The target is an Fe2OG dioxygenase domain-containing protein from Pentapetalae.

Target sequence: MGTSKHSDPAFLTILLQDEIGGLQVLHDDQWVNINPISGGLVVNIGDFLQATSNDKLKSVQHRVLTNHVGPRVSVACFFKGETSKSYGPIKELVSDENPPLYKDFSINEYHGKFFSQGLDEKSGLEHFKL

Starting binder: RRRRRVEIEIEEEEDPEDGLVRYTIKPTGPGVSIKRPNGEPLLDLDLNLEVELTRPRGRRRDRRELREPVRVALAARDVGVEVVEALVREALR

Predicted starting complex, target first:
Amino acid sequence: MGTSKHSDPAFLTILLQDEIGGLQVLHDDQWVNINPISGGLVVNIGDFLQATSNDKLKSVQHRVLTNHVGPRVSVACFFKGETSKSYGPIKELVSDENPPLYKDFSINEYHGKFFSQGLDEKSGLEHFKL
Amino acid sequence: RRRRRVEIEIEEEEDPEDGLVRYTIKPTGPGVSIKRPNGEPLLDLDLNLEVELTRPRGRRRDRRELREPVRVALAARDVGVEVVEALVREALR
């Protein structure tokens, strides 16, 4: 089962992919294959870690290519925000020399903007930049 | 309680267009709280596990094939907690 290019609207994703693979990440405008390692886990930094870290951590664009060879198994663990809480650059990472790059947002606000823009590749963090 | 059991909800979905059966599993349980040195919350996260098993249609619903993926997902949760904490602490360094 394939997916289009996207970043994760979450803090972190832990992915276990099967031996078939198909995962690619975008690095320097080039798609890089992430080859499966037996027993290995893939760690993807999501949008919320980028926002709360004030860009010290970067969210990764990725996709999964379709494979028709047979059954596919994937396991994903998503670390999402609590719905009732507000998130934004943490104060320890903000200073006069490193001003906040994002306004605070709730999970509902983020998802509302994300889905109201449809599949706009500019969506996500761009709506919350200062 | 300091330690809570994870409760698991299993949803099964069959897609008639691609001929695949998809299982989605959403364990429920306590969130993760990353704390500042003074004990105040720094980040509070909800955990959402998703296991996707896709296979060609043909057999009836057989949940036994989900046992191993679910065990792996729960183990990955514990690893993910450590990774999130490490990444946040590295960003603060």
């Amino acid at each position: 089962m394939g997916t289009s290019k996207h970043s994760d609207p979450a803090f972190l994703t832990i992915l276990l992919q099967d031996e078939i693979g198909g995962l690619q990440v975008l690095h320097d405008d080039q798609w890089v294959n992430i080859n499966p390692i037996s027993g290995g886990l893939v760690v993807n930094i999501g949008d919320f870690l980028q926002a709360t870290s004030n860009d010290k951590l970067k969210s990764v664009q990725h996709r999964v290519l379709t494979n028709h060879v047979g059954p596919r198994v994937s396991v994903a663990c998503f670390f999402k925000g609590e719905t009732s809480k507000s998130y934004g650059p943490i104060k320890e990472l903000v200073s006069d020399e490193n001003p906040p790059l994002y306004k605070d947002f709730s999970i509902n606000e983020y998802h509302g903007k994300f889905f109201s823009q449809g599949l706009d590749e500019k969506s996500g963090l761009e709506h919350f930049k200062l | 309680r300091r330690r809570r059991r994870v409760e698991i909800e299993i949803e099964e979905e069959e897609d008639p267009e691609d001929g695949l059966v998809r299982y989605t599993i959403k364990p429920t349980g306590p969130g993760v709280s990353i704390k500042r040195p003074n004990g105040e919350p720094l980040l509070d996260l909800d955990l959402n596990l998703e296991v996707e098993l896709t296979r060609p249609r043909g057999r009836r619903r057989d949940r036994r094939e989900l046992r191993e993926p679910v065990r792996v997902a729960l183990a990955a949760r514990d690893v993910g907690v450590e990774v999130v904490e490490a990444l946040v602490r590295e960003a603060l360094r």

Every structure and every change in binding described here is a computational prediction, unconfirmed by measurement.

## Mutant 1: L45F + E50Y

Predicted binding after L45F + E50Y is about the same. Both positions lie on the binder's third strand, which pairs with a target strand. F45 keeps leucine's contacts with target F11 and F79 and adds G81 and Y87. Y50 stays against target F78 and reaches K80, but loses a backbone hydrogen bond to target A76. Gains and losses may cancel, and the starting design remains the template.

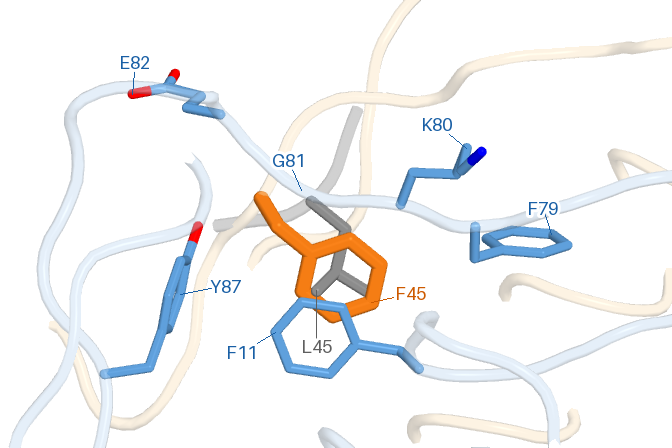
L45F near target F11, F79, G81 and Y87, with the old side chain in gray, the new one in orange and target residues in blue. Throughout, dashed lines are the polar contacts of just the one model drawn; the discussion ignores those that don't recur across predictions.

## Mutant 2: D18A + V84F

D18A + V84F is a probable impairment, and the predicted loss is large. In the template, loop residue D18 grazes target M1, while V84, on the binder's helix, rests against target L12. The mutant cannot be placed reliably on the target, so there are no new contacts to explain the loss. Neither substitution is kept.

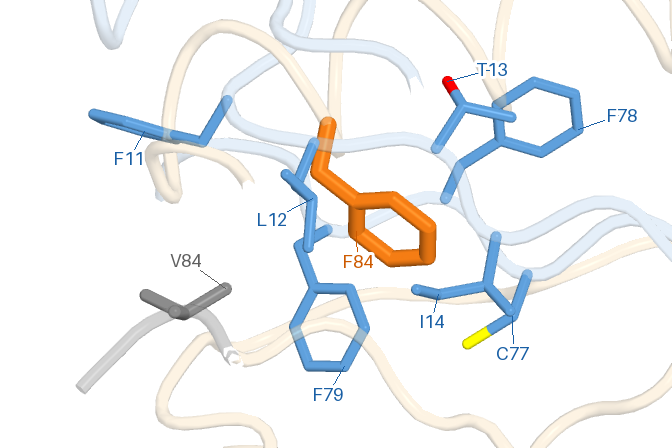
V84F overlaid on the template's pose, near target F11, L12, I14 and F79.

## Mutant 3: D46E + V84F

As a result of D46E + V84F, predicted affinity decreases sharply. The binder's strand residue D46 makes a backbone hydrogen bond with target K80 and sits near the negatively charged E82. A longer glutamate might worsen that repulsion, but without a dependable structure its effect cannot be separated from that of V84F. The template stays.

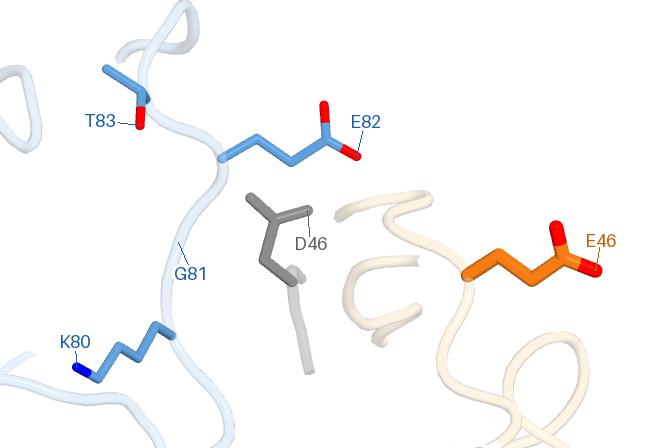
D46E overlaid on the template's pose, beside target K80, G81, E82 and T83.

## Mutant 4: E50I + V84F

In the E50I + V84F mutant, the binder's modelled hold on the target is stronger. I50 preserves the backbone bond to target A76 and offers target F78 a nonpolar neighbor in place of a charge. F84 extends valine's contact with target L12 to F11 and L49, although binder V83 loses touch with L12.

Better hydrophobic packing plausibly explains the gain, and this mutant becomes the template. V84F also appeared in both preceding losses, so its effect seems to depend on its partner.

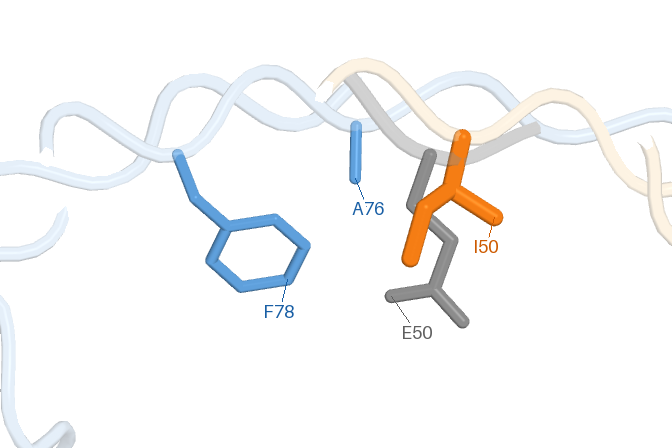
E50I beside target A76 and F78.

## Mutant 5: F84M + L92W

Once F84M + L92W is introduced, the binder is predicted to be neither tighter nor weaker. Methionine still meets target L12 and L49 but gives up F11. At the end of the helix, W92 touches target E92 and L93 just as leucine did. Both sites seem to accept another hydrophobic residue, but the template is unchanged.

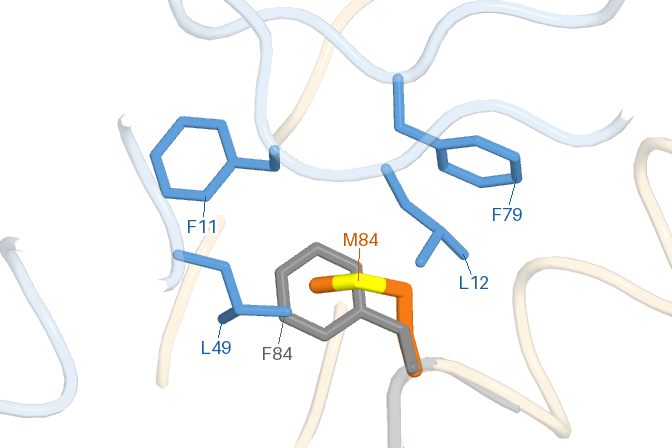
F84M among target F11, L12, L49 and F79.

## Mutant 6: D46Y + R77A

In the presence of D46Y + R77A, computed binding appears unaffected. Y46 keeps the backbone bond to target K80 and lies against E82, removing a like-charge pairing. On the helix, A77 only brushes target C77 and F79, as arginine did. Relieving the repulsion brings no evident net benefit in this pair, which is set aside.

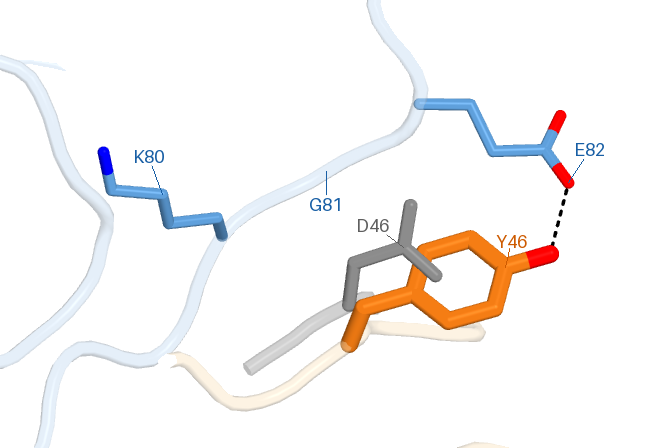
D46Y beside target K80, G81 and E82.

## Mutant 7: R77N + L92E

Predicted binding after R77N + L92E is much weaker, with no reliable placement on the target. Binder R77 had only marginal contacts, whereas L92 leaned on target E92 and L93. A glutamate there would replace a nonpolar contact and bring negative charges together, a plausible cause, though R77N may contribute. Both are dropped.

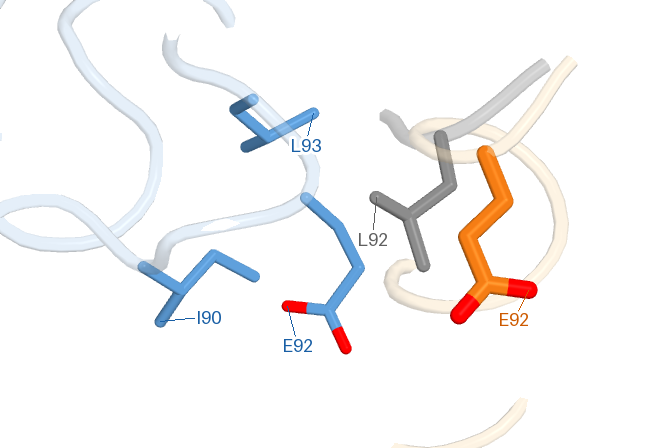
The binder's L92E near target I90, E92 and L93.

## Mutant 8: L49Y + E52D

For L49Y + E52D, the prediction is a severe impairment. In the template's pairing strand, L49 sits against target C77 and E52 makes a backbone bond to target S74. Tyrosine may fit leucine's space poorly, and aspartate is generally unfavorable in strands. No trustworthy complex emerges to test either idea, and the template stands.

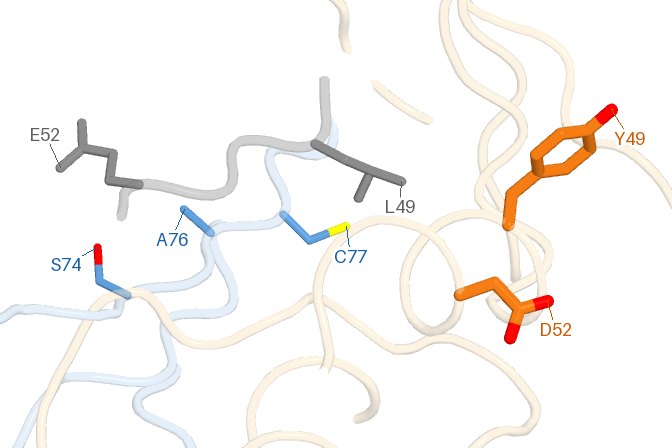
L49Y + E52D overlaid on the template's pose, near target S74, A76 and C77.

## Mutant 9: E52A + A76M

As a result of E52A + A76M, predicted affinity roughly holds. A52 retains the backbone bond to target S74. On the binder's helix, A76 scarcely reached target I14 and C77, while methionine spreads across I14, L15, L16, L41 and V75. Binder V72 loses its contact with V75. The added packing yields no clear gain, which the contacts do not readily explain, and the pair is not kept.

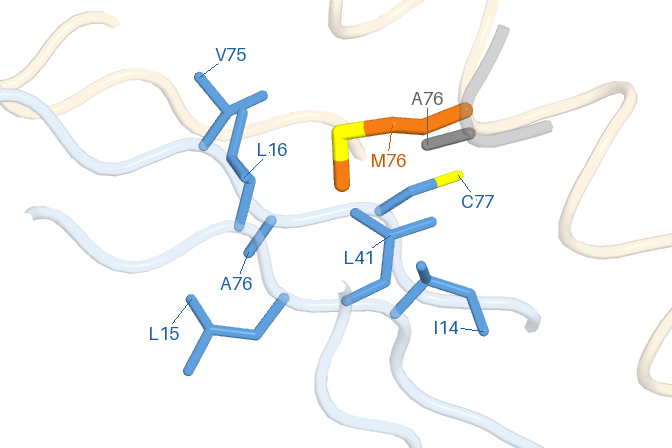
The binder's A76M among target I14, L15, L16, L41 and V75.

## Mutant 10: L47A + L53R

In the L47A + L53R mutant, the binder's predicted hold is stronger. Both strand positions keep their partners, A47 against target F79 and R53 against target V73. Elsewhere, binder R77 settles against target C77, and binder R36 meets target K91 despite their like charges. Binder D46 is no longer close to target E82, while binder L45 and V83 lose target F79 and V43, respectively.

The interface may have resettled, but these mixed changes offer no clear cause. This mutant becomes the template.

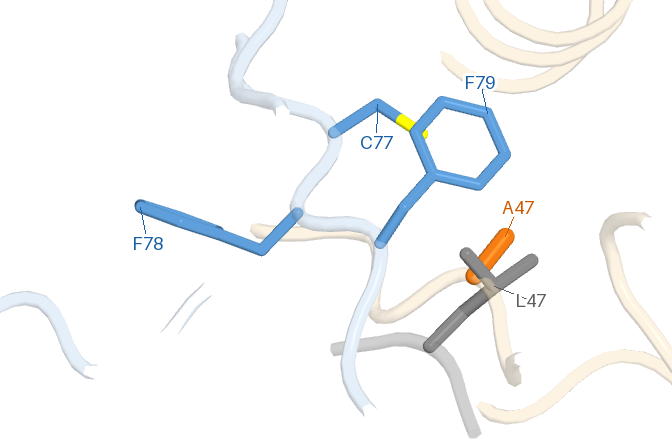
L47A beside target C77, F78 and F79.

## Mutant 11: I50F + F84W

Once I50F + F84W is introduced, the design is expected to bind far more weakly, and its position on the target becomes uncertain. Binder I50 lay against target F78, and F84 nestled among target F11, L12 and L49. Both replacements are bulkier and may overfill sites that were already well packed. Neither is carried forward.

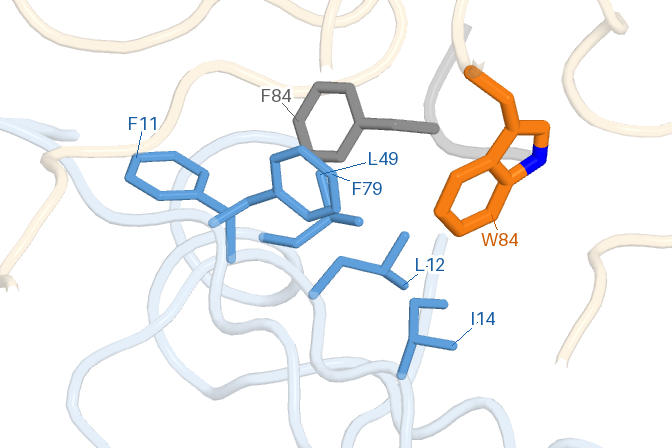
F84W overlaid on the template's pose, among target F11, L12, L49 and F79.

## Mutant 12: I50W + R77V

In the presence of I50W + R77V, modelled binding appears diminished. W50 keeps the backbone bond to target A76 and the contact with F78, gaining no new partner for its size. V77 only skims target C77, where arginine made firmer contact, and binder V72 trades target V75 for L16. Either the bulky ring or the shorter helix side chain could be responsible. The template stays.

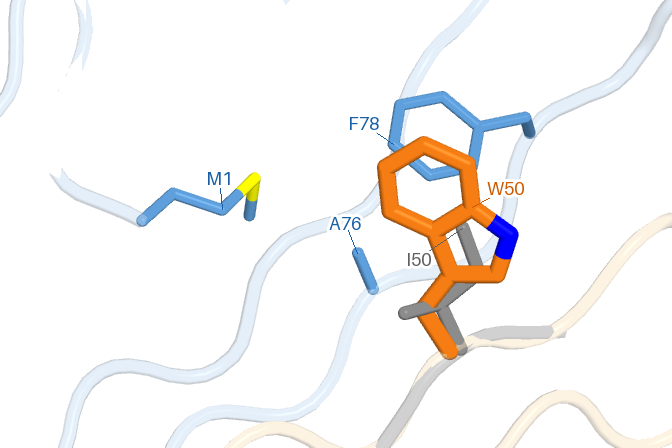
I50W near target M1, A76 and F78.

## Mutant 13: L45I + L49V

Binding after L45I + L49V is predicted to be much weaker, with no dependable bound structure. Binder L45 touched target F11 and K80, and binder L49 touched target C77. These substitutions look conservative, but both move the side-chain branch closer to the backbone, so shape may matter here as well as hydrophobicity. Both leucines stay.

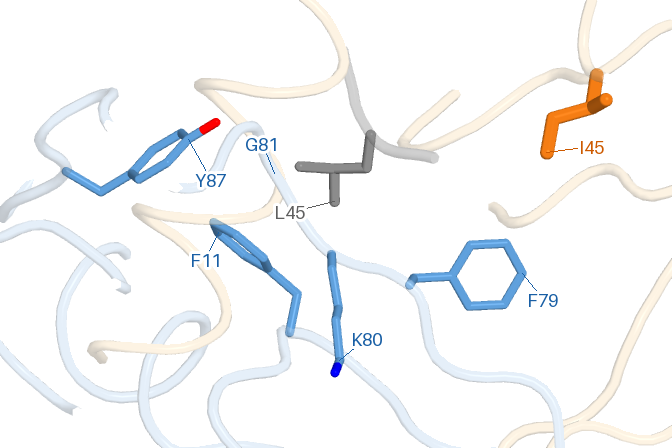
L45I overlaid on the template's pose, near target F11, F79, K80 and Y87.

## Mutant 14: R22Y + E52A

R22Y + E52A is computed to be a major impairment, leaving the complex poorly defined. R22, on the binder's second strand, had no consistent target contact, and binder E52 bonded to target S74 through its backbone. E52A was tolerated alongside A76M on an earlier template, so the contacts do not explain this loss. The pair is discarded.

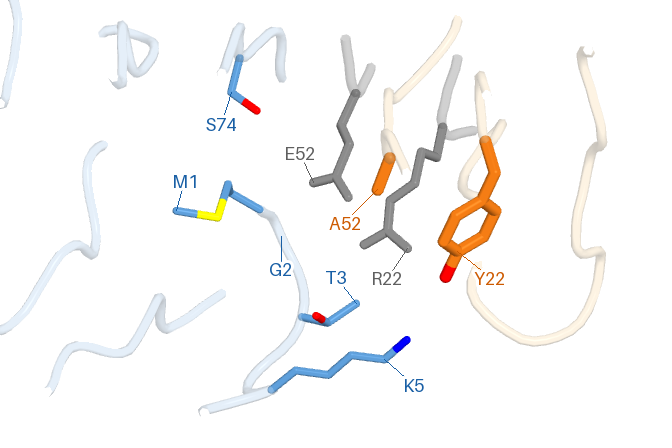
R22Y + E52A overlaid on the template's pose, with target M1, G2, T3, K5 and S74.

## Mutant 15: V32P + A76F

As a result of V32P + A76F, predicted affinity increases. P32, on the second strand, keeps valine's contact with target F79. Where binder A76 only grazed target I14, phenylalanine meets target I14, L15, L16, L41, V75, A76 and C77. Binder V83 and L87 gain target V43 and L12, respectively. In exchange, binder T54 loses its backbone pairing with target R72, and binder V72 and R77 lose target V75 and C77.

Filling this hydrophobic patch with a rigid ring is an attractive explanation. However, methionine reached much of the same patch without a net gain, and proline's share is unknown. Both substitutions enter the template.

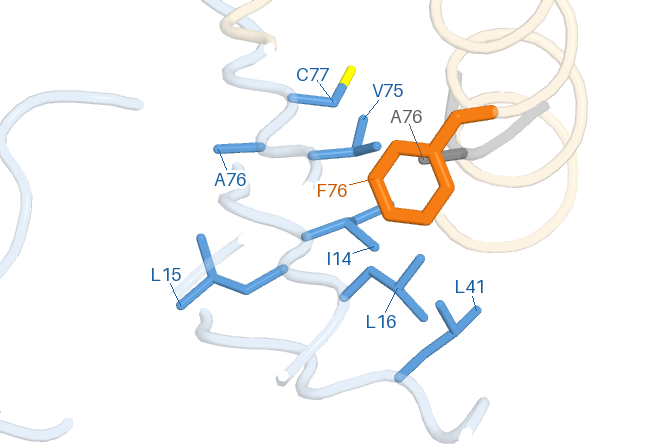
The binder's A76F among target I14, L15, L16, L41, V75, A76 and C77.

## Mutant 16: D44P + N48Y

In the D44P + N48Y mutant, the binder's computed hold is far weaker, and no reliable arrangement emerges. Binder D44 had no stable contact in the template, while N48 made a backbone bond to target F78. Proline lacks a backbone NH and could distort the pairing strand, though the larger tyrosine might also interfere. Neither is kept.

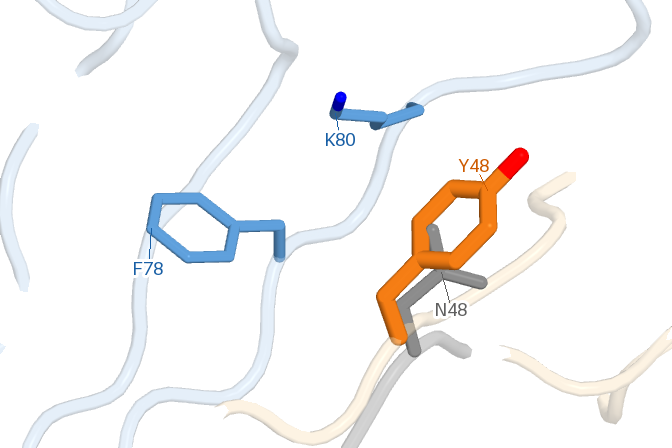
N48Y beside target F78 and K80.

## Mutant 17: L45S + L49R

Once L45S + L49R is introduced, the design is predicted to become a much weaker binder, without a well-defined position. Serine would remove most of the nonpolar surface facing target F11 and K80, and arginine would put a charge where leucine met target C77. Both plausibly disrupt the strand's hydrophobic face. The template is retained.

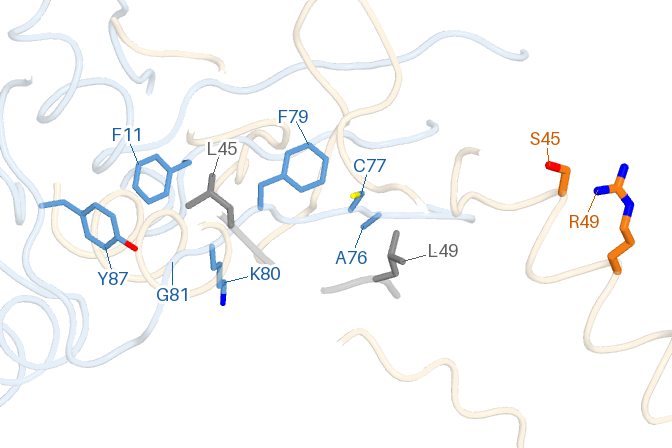
L45S + L49R overlaid on the template's pose, near target F11, C77, F79 and K80.

## Mutant 18: G80S + A91L

In the presence of G80S + A91L, predicted binding appears greatly diminished. On the template's helix, G80 lightly touches target L12, I14 and F79, while A91 rests on target L57 and hydrogen-bonds through its backbone to K56. Larger side chains may push the helix away, though the mutant's structure is too uncertain to show this. Both are dropped.

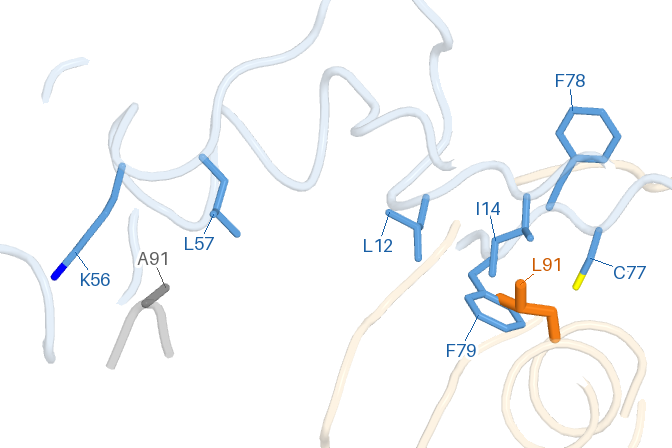
A91L overlaid on the template's pose, with target residues including K56 and L57.

## What this target wants

The best design is mutant 15, which carries V32P + L47A + E50I + L53R + A76F + V84F. It is predicted to bind far better than the starting design, with a confidently modelled interface.

Final binder: RRRRRVEIEIEEEEDPEDGLVRYTIKPTGPGPSIKRPNGEPLLDLDANLIVERTRPRGRRRDRRELREPVRVALAFRDVGVEVFEALVREALR

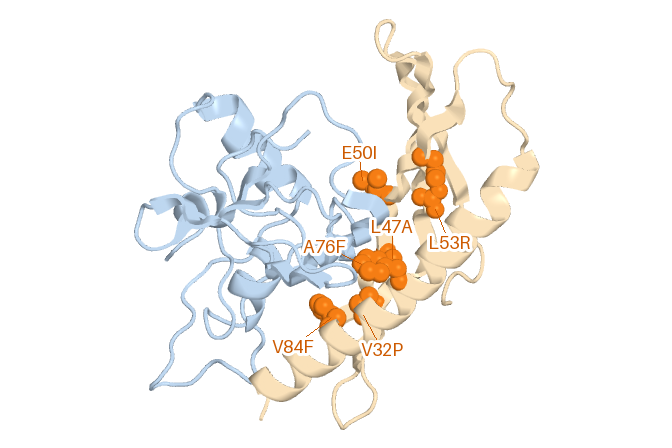
The final complex, with the target in pale blue, the binder in pale orange and side chains that differ from the start as orange spheres.

The predictions favor a binder that pairs a strand with the target and covers the neighboring hydrophobic surface with a helix. Because substitutions came in pairs, preferences at single positions remain inferences.

Along the strand, binder positions 46, 48 and 50 make backbone bonds to target K80, F78 and A76. The favored side chains are leucine at 45 (phenylalanine also seems tolerated), leucine at 49 and isoleucine at 50. Alanine at 47 and proline at 32 suffice against target F79, and arginine is accepted at 53. Binder L42, L43 and V51 add nonpolar contacts, and R36 forms a salt bridge with target E92.

On the helix, the predictions favor phenylalanine at 76, facing the patch around target I14, L16 and L41, and at 84, facing target F11, L12, L49 and F79. They also support keeping binder positions 80 and 91 small and 92 hydrophobic.

The changes to avoid are those that accompanied predicted losses, most consistently replacing binder L49, whether with a larger, smaller or charged residue. Others include isoleucine or serine at 45, proline in the pairing strand, aromatic rings in place of I50, tryptophan at 84 and a negative charge at 92. Extra contacts alone do not guarantee better predicted binding.